The binder covers a patch of a DUF4844 domain-containing protein from Pseudomonadota where helices meet their adjoining loops. Hydrophobic side chains lie among acidic ones on this surface, and the loops expose backbone groups and serines. The binder is an antibody Fv, with its VH and VL chains each numbered sequentially. The structures and changes in binding described here are all computed, and none is measured.

Target: MTYDPLSQVMDEPLALDAGVTEQLRVYRLAVKLANLPGTDVTEERERLVKNLDGLVGRLIEGVEENPSKRWVLAQFQPSLEAVEYEDTEAREHFGMEIELLMDILGISSSDGLLAHYLGGM

Starting design: VH: QVQLVQSGAEVKKPGASVKVSCKASGYGFDRYRIHWVRQAPGQGLEWMGWIIPLIGLTNYAQKVQGRVTMTADTSTSTAYMDLRSLRSDDTAVYYCARDRRSHGMKVWGQGTTVTVSS VL: DIVMTQTPLSLSVTPGQPASISCKSSQSLVHSDGDTDLYWYLQKPGQPPQLLIYEASNRASGVPDRFSGSGSGTDFTLKISRVEAEDVGIYYCMQGINLPFTFGQGTKVEIK

Structure prediction before any mutation:
């Protein structure tokens, strides 16, 4: 049986600000990962940006109906799984973007979810 | 390297407003939280709030809620703190600081002295 | 608001001797993922604060290894193994787990 780090997440309701969905839309339109270092940056960046755009889309579509920390982190999980194989710099930069989304959503801790997939970020 | 350069000292009367600027050199301005922290003469540090420049998201300390507006201009990499209805106990050095979440406020501006006196 | 309490408020240290500063929070600063949002800053005379320790025990880049942070939960300690003249200033702990972020009162360290 595969360990699921989501099982350790403390569920709590989110007190979503009236502007959260609009802040997510502003984030969606922004340039992401422009300073990603390393070899083959163009292809790597495109994979990571597509990943982030998909995540933000899921959040925009569902967070008002699901104002729950566990629900949000469940949306993060497939995106975090997809970057597990990336190098350390890519995971660090991706983690910064996830942390920005946590700030928008009022989430102070991922209860170990980010550390599990991104290596202790 | 990244620097935060703040606007010069201000002398104000009670009831006036002050707007302090904080210009970032380097890169990545829009992604990092910019904090404002003040220090009254001979006193400790007091957190006032932060802004995420990319999205304009702000959080203010309750003590200054309603009197402060934090803004940012990403095209000039400049954050602003506007404090209104000044009182004598707003006399302080005002710092901007950049943090990367969980890594602390690593980069600080030089401070801006605001004196409020009749 | 989380109250941060530092002791002592003032410390006079002979050069080369160790120093220890305590910081206690009114609530736990540890998330279930193991991160501890406790920070230490040094403000040297006439300067802005500078970060020394993040996440309770990690030295910021450029900080000498004579500085170390420890603790968990609500009790934290900053240690200076051998105090030097350049270590003079006011040390602040800060919590970054809940808004508003709050600082301790500061500990003034002087050389004697």
């Amino acid at each position: 049986m595969t360990y699921d780090p989501l099982s350790q997440v403390m569920d709590e309701p989110l007190a979503l600000d009236a502007g959260v969905t609009e802040q997510l839309r502003v984030y969606r339109l922004a340039v992401k990962l422009a300073n990603l270092p390393g070899t083959d940056v163009t292809e790597e960046r495109e994979r990571l940006v597509k990943n982030l755009d998909g995540l933000v889309g899921r959040l925009i579509e569902g967070v008002e109906e699901n104002p729950s920390k566990r629900w949000v982190l469940a949306q993060f999980q497939p995106s975090l799984e997809a970057v597990e194989y990336e190098d350390t710099e890519a995971r660090e930069h991706f983690g910064m973007e996830i942390e920005l989304l946590m700030d928008i959503l009022g989430i102070s801790s991922s209860d170990g979810l980010l550390a599990h997939y991104l290596g202790g970020m | 390297q990244v620097q935060l350069v703040q606007s010069g000292a201000e002398v104000k009367k009670p009831g006036a407003s002050v707007k302090v600027s904080c210009k970032a050199s380097g890169y990545g301005f829009d992604r990092y939280r910019i904090h404002w922290v003040r220090q009254a003469p001979g006193q400790g540090l007091e957190w006032m709030g932060w802004i995420i420049p990319l999205i304009g998201l702000t959080n203010y300390a309750q003590k200054v809620q309603g009197r402060v507006t934090m803004t940012a201009d990403t095209s000039t990499s400049t954050a602003y703190m506007d404090l209104r209805s000044l009182r004598s106990d707003d006399t302080a050095v005002y710092y901007c600081a950049r943090d990367r979440r969980s890594h602390g406020m690593k980069v600080w501006g030089q401070g801006t002295t605001v004196t409020v006196s009749s | 608001d989380i109250v941060m309490t530092q002791t002592p408020l003032s410390l006079s240290v002979t050069p080369g001797q160790p120093a220890s500063i305590s910081c206690k929070s009114s609530q736990s600063l540890v998330h279930s993922d193991g991160d501890t949002d406790l920070y230490w800053y040094l403000q040297k005379p006439g300067q802005p604060p500078q970060l020394l320790i993040y996440e309770a025990s990690n030295r910021a880049s450029g900080v000498p290894d004579r500085f170390s942070g420890s603790g968990s939960g609500t009790d934290f300690t900053l240690k200076i193994s051998r105090v030097e003249a350049e270590d003079v200033g006011i040390y602040y702990c800060m919590q970054g787990i809940n808004l508003p972020f709050t600082f301790g009162q500061g500990t003034k360290v002087e050389i004697k």

Each round modifies the reference, the best design so far, and is compared with it.

## Round 1: VH L57K

VH Leu57, in CDR-H2, only grazes target Gln23, Asp103 and Ile104. In the L57K variant, predicted recognition of the target is better, and it becomes the reference. The lysine forms a salt bridge with target Asp17 and hydrogen bonds to the backbone of Asp103 and Ile104. Its long, positively charged side chain probably helps by reaching polar partners that leucine cannot use.

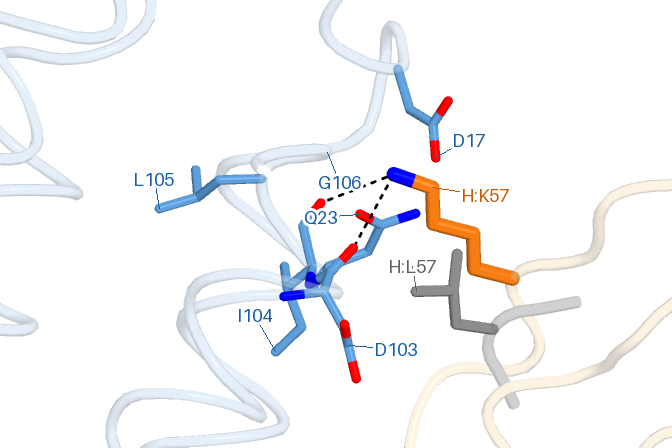
VH L57K near target Asp17, Gln23, Asp103 and Ile104, with the old side chain gray, the new one orange and target residues blue. Here and below, any dashes link polar atoms that lie close in one sampled model; the text counts only contacts that most of the models share.

## Round 2: VH R31N and I55R

VH Arg31 pairs with target Glu97 and bonds to the Val31 backbone, while VH Ile55 rests against target Gln23, Val26 and Ile104. Computed affinity following R31N and I55R turns out far lower. The variant cannot be placed reliably, so its contacts are unknown. Losing a salt bridge and pushing a charge into a largely hydrophobic patch are both plausible costs.

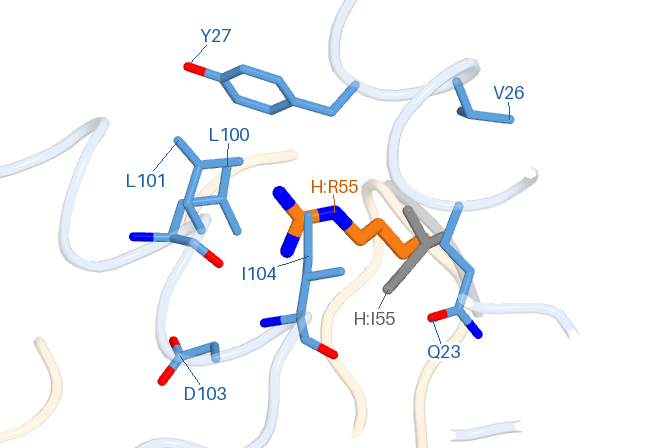
VH I55R, laid onto the reference pose, near target Gln23, Val26, Tyr27 and Ile104.

## Round 3: VL L99F

VL Leu99, in CDR-L3, makes no persistent contact with the target. The L99F mutant is classified as roughly affinity-neutral in the prediction and is not kept. Although VH Arg31 gains a contact with target Lys32, the phenylalanine finds no stable partner, which probably explains why its extra surface adds little.

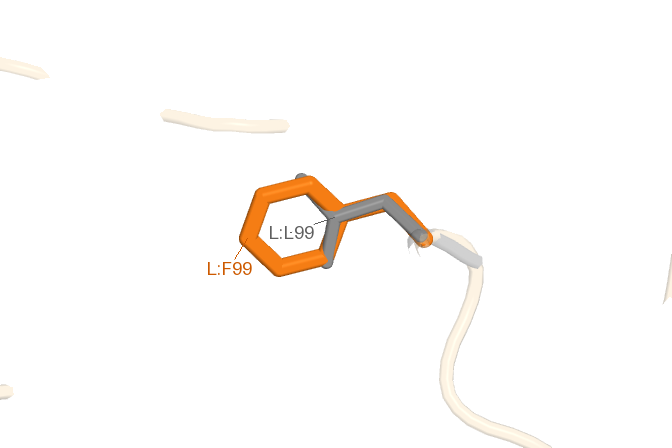
VL L99F, with no target residue close enough to be drawn.

## Round 4: VH K57L and R101Y

K57L removes the VH lysine paired with target Asp17. R101Y replaces a CDR-H3 arginine that lies along target Glu99, Met102 and Asp103, forms a salt bridge with Asp103 and bonds to the backbone of Ile107 and Ser108. In this variant, modelled recognition is far poorer.

VH Leu57 now touches only target Asp103, and VH Tyr101 leans on target Glu99 and Leu100. Both salt bridges and the accompanying backbone bonds are gone, a likely cause that cannot be apportioned between the substitutions.

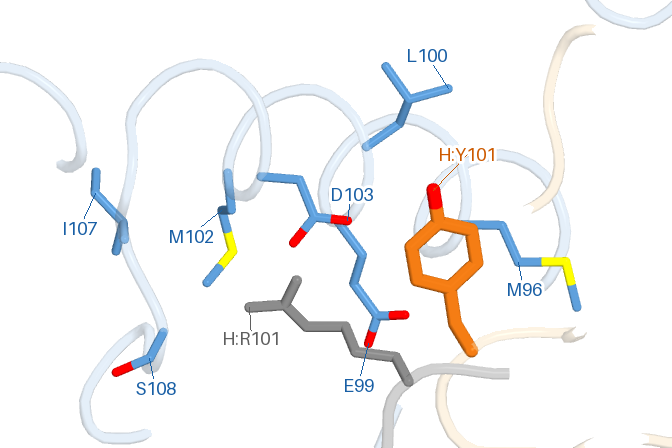
VH R101Y beside target Glu99, Leu100, Asp103, Ile107 and Ser108.

## Round 5: VH R33Y and I55L, VL D33R

VH Arg33 forms a salt bridge with target Asp103, VH Ile55 occupies the patch around target Val26, and VL Asp33 bonds to target Ser109 and touches Asp111. Predicted affinity following the three substitutions turns out far lower. No dependable pose emerges to explain this, though removing a positive partner of target Asp103 may contribute.

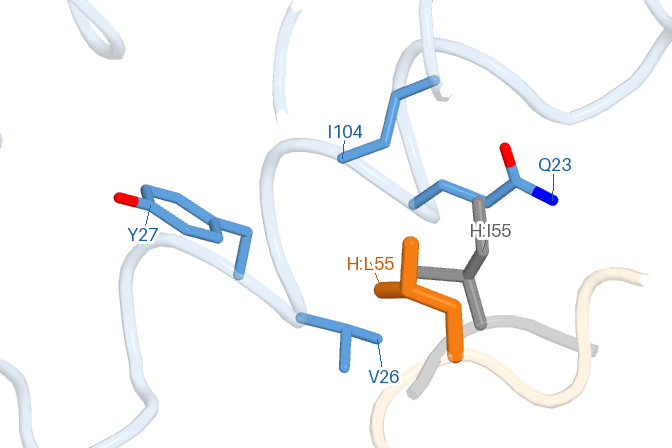
VH I55L with target Gln23, Val26, Tyr27 and Ile104.

## Round 6: VH I55T, K57T and R101Y

These substitutions replace VH Ile55, Lys57 and Arg101, whose target partners include Val26, Asp17 and Asp103, respectively. The prediction classifies the mutant as strongly affinity-reducing. VH Thr55 keeps target Gln23 and Ile104 but loses Val26, VH Thr57 bonds to target Gln23, and VH Tyr101 touches only target Glu99. New hydrogen bonds from VL apparently cannot offset the loss of the same salt bridges as in round 4.

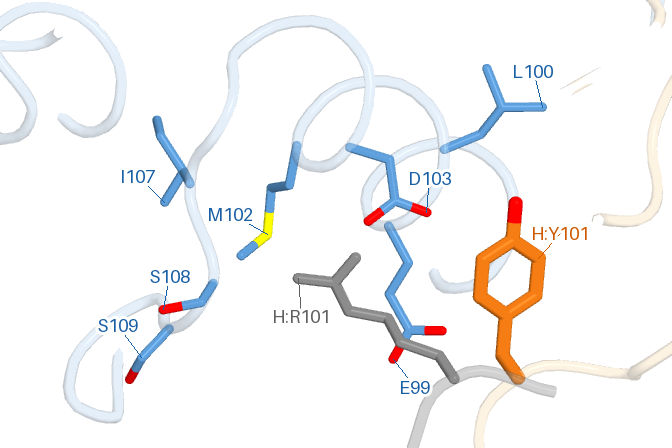
VH R101Y near target Glu99, Met102, Asp103 and Ser108.

## Round 7: VH R31E, VL S32N and D33N

VH Arg31 pairs with target Glu97. In CDR-L1, VL Ser32 and Asp33 hydrogen-bond to target Asp111 and Ser109, respectively. In the triple variant, recognition is predicted to be poorer.

VH Glu31 bonds to target Asn35 but sits close to the like charge of Glu97. The VL asparagines remain near target Asp111 without preserving either hydrogen bond. Repulsion and lost polar contacts may both contribute.

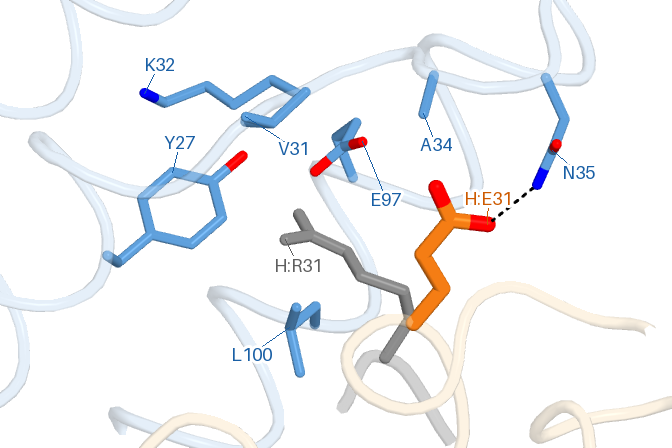
VH R31E among target Val31, Lys32, Asn35 and Glu97.

## Round 8: VH Y32T, I55Y and K57R

VH Tyr32 lies against target Met96, VH Ile55 against the target's Val26 patch, and VH Lys57 against target Asp17. Modelled affinity following these substitutions turns out far lower, and the complex has no trustworthy arrangement. Tyrosine may be too bulky at VH position 55, but no contacts are available to test that idea.

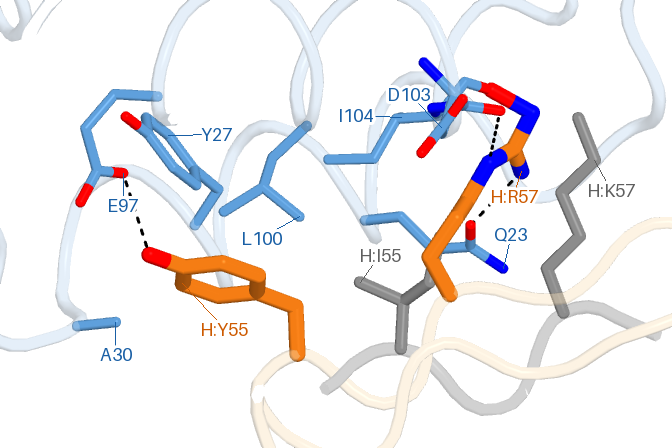
VH K57R and I55Y with target Gln23, Tyr27, Asp103 and Ile104.

## Round 9: VH I55V, VL D35N

VH Ile55 contacts target Gln23, Val26 and Ile104, whereas VL Asp35 has no regular target partner. The double mutant is classified as affinity-enhancing in the prediction and becomes the reference.

Valine keeps the same partners. VH Ile52 and Lys57 now settle against target Ile104, although the lysine loses its backbone hydrogen bonds. A smaller side chain may let CDR-H2 fit more closely, and removing a negative charge from VL may suit an acidic target. Neither effect is isolated.

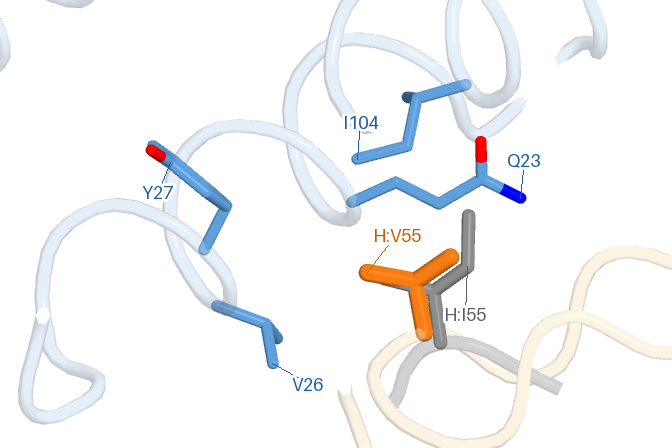
VH I55V beside target Gln23, Val26, Tyr27 and Ile104.

## Round 10: VH R101I

VH Arg101, which engages target Asp103 and the backbone of Ile107 and Ser108, is now replaced alone. In the R101I variant, computed recognition is poorer. Isoleucine retains only the contact with target Glu99, which also gains a salt bridge from VH Arg100. The site appears to need reach, charge and hydrogen-bond donors that isoleucine lacks.

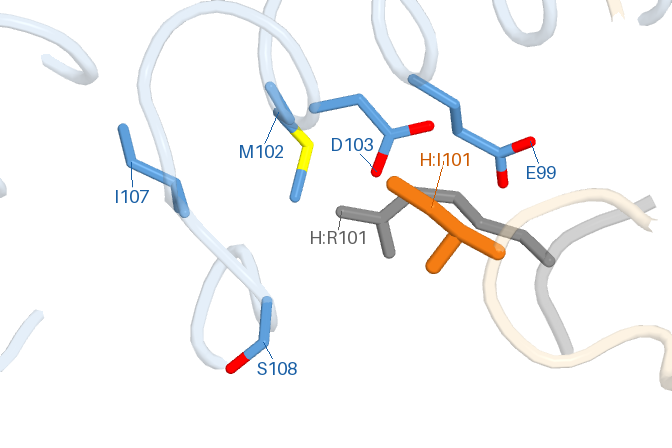
VH R101I with target Glu99, Met102, Asp103, Ile107 and Ser108.

## Round 11: VL A56V, L99F and P100L

None of VL Ala56, in CDR-L2, or Leu99 and Pro100, in CDR-L3, contacts the target consistently. Predicted affinity following these substitutions turns out higher, and all three pass into the reference.

VL Phe99 now lies against target Asp103, Gly106, Ile107 and Ser108. VL Asn98 bonds to target Ser108, and VH Lys57 regains its bond to the target's Ile104 backbone. Since L99F alone changes little in round 3, replacing the adjacent proline may free the loop to present the ring. A56V or the round 9 substitutions could also matter.

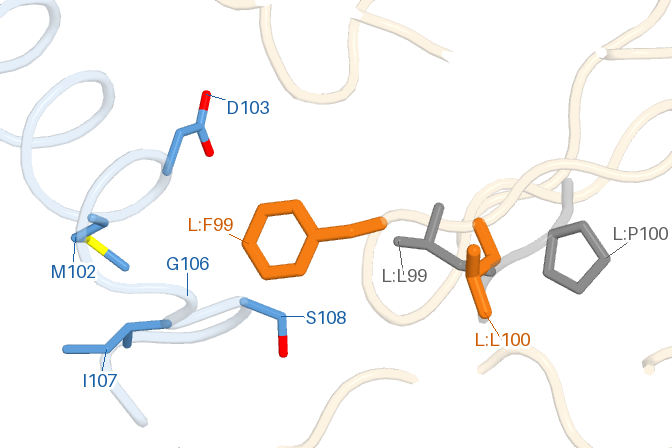
VL L99F and P100L, with the old binder laid onto the new pose, near target Asp103, Gly106, Ile107 and Ser108.

## Round 12: VH L54E, R100M and R101K

VH Leu54 contacts target Tyr27 and Ala30, VH Arg100 touches target Met96, and VH Arg101 links target Asp103 to the neighbouring loop backbone. The prediction classifies the triple mutant as affinity-reducing.

VH Glu54 loses target Tyr27, and VH Met100 has no lasting contact. VH Lys101 keeps the salt bridge but not the backbone bonds. Charge alone may therefore not replace arginine's branched set of donors, although the other losses could equally explain the result.

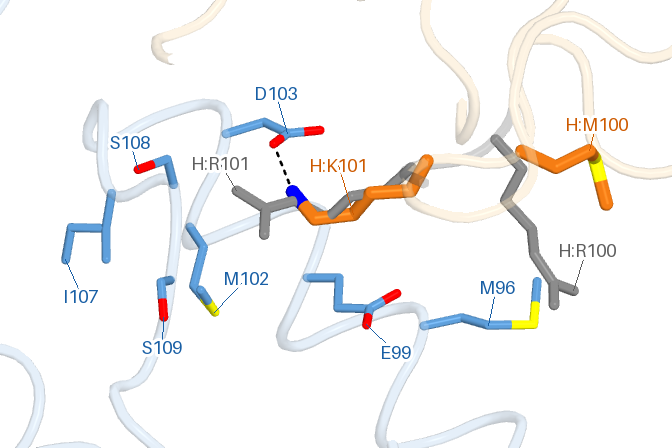
VH R101K and R100M near target Met96, Glu99, Asp103 and Ser108.

## Round 13: VL D33S

In the current reference, VL Asp33 only brushes target Ser109, Asp111 and Gly112. In the D33S variant, predicted recognition is essentially intact, and the reference stands. The serine bonds to target Ser109 and touches Asp111, but VL Ser32 loses its own bond to Ser109 and VL His31 leaves target Ser108. These gains and losses seem to cancel.

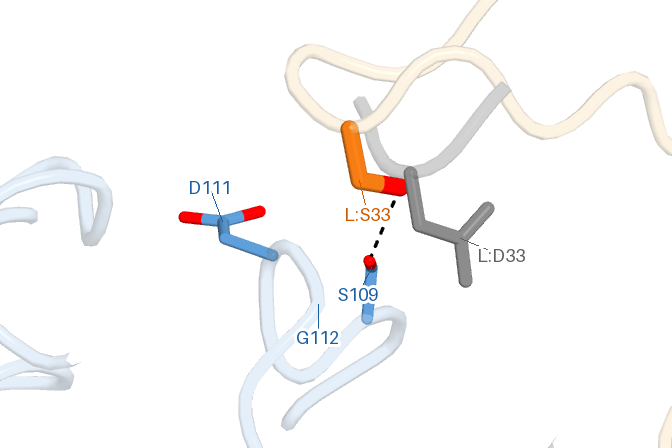
VL D33S beside target Ser109, Asp111 and Gly112.

## Round 14: VH R31M, VL H31Y

VH Arg31 engages target Val31, Glu97 and Leu100, and VL His31 touches target Ser108. Computed affinity following R31M and H31Y turns out about unchanged, and neither is kept. The methionine lies against target Met96, Glu97 and Leu100, and the tyrosine against target Ser108 and Ser109. Added packing at either site may compensate for the lost salt bridge and hydrogen bonds.

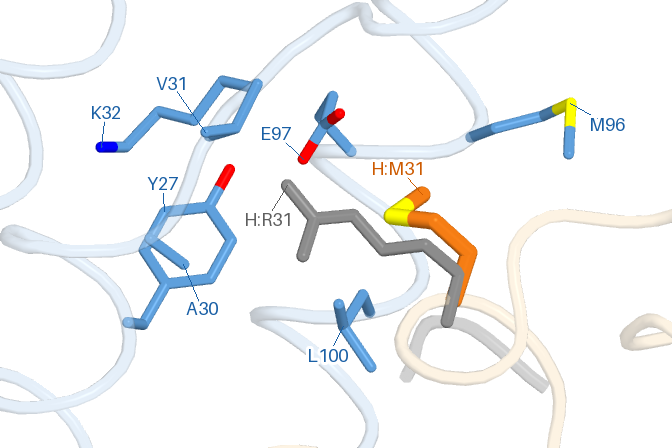
VH R31M among target Val31, Met96, Glu97 and Leu100.

## What the target asks of a binder

The best design is the round 11 reference, carrying VH I55V and L57K with VL D35N, A56V, L99F and P100L. It is predicted to bind far better than the starting design, and its interface is modelled with confidence.

Final design: VH: QVQLVQSGAEVKKPGASVKVSCKASGYGFDRYRIHWVRQAPGQGLEWMGWIIPLVGKTNYAQKVQGRVTMTADTSTSTAYMDLRSLRSDDTAVYYCARDRRSHGMKVWGQGTTVTVSS VL: DIVMTQTPLSLSVTPGQPASISCKSSQSLVHSDGNTDLYWYLQKPGQPPQLLIYEVSNRASGVPDRFSGSGSGTDFTLKISRVEAEDVGIYYCMQGINFLFTFGQGTKVEIK

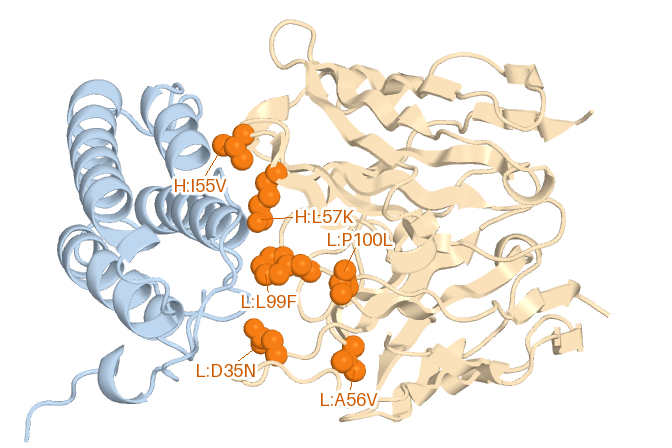
The final complex, with the target pale blue, the binder pale orange and side chains that differ from the start as orange spheres.

The predictions favor long, positive VH side chains facing the target's acids: VH Lys57 for Asp17, and VH Arg33 and Arg101 for Asp103. Single substitutions support positions 57 and 101, where the side chains also bond to target backbone. VH Arg31 pairs with target Glu97, although methionine is tolerated there alongside VL H31Y.

Hydrophobic contacts complete the interface. Compact aliphatic residues at VH 52, 54 and 55 suit the surface around target Val26, Tyr27 and Ile104. VL Phe99 covers the target loop from Gly106 to Ser108, apparently only when its surroundings position it, while polar VL Ser32 and Asn98 bond to that loop's serines.

The predictions argue against replacing VH Arg101. More tentatively, because these substitutions are tested only in combination, they also disfavor acids at VH 31 or 54, bulky or charged residues at VH 55, and loss of the charge at VH 33.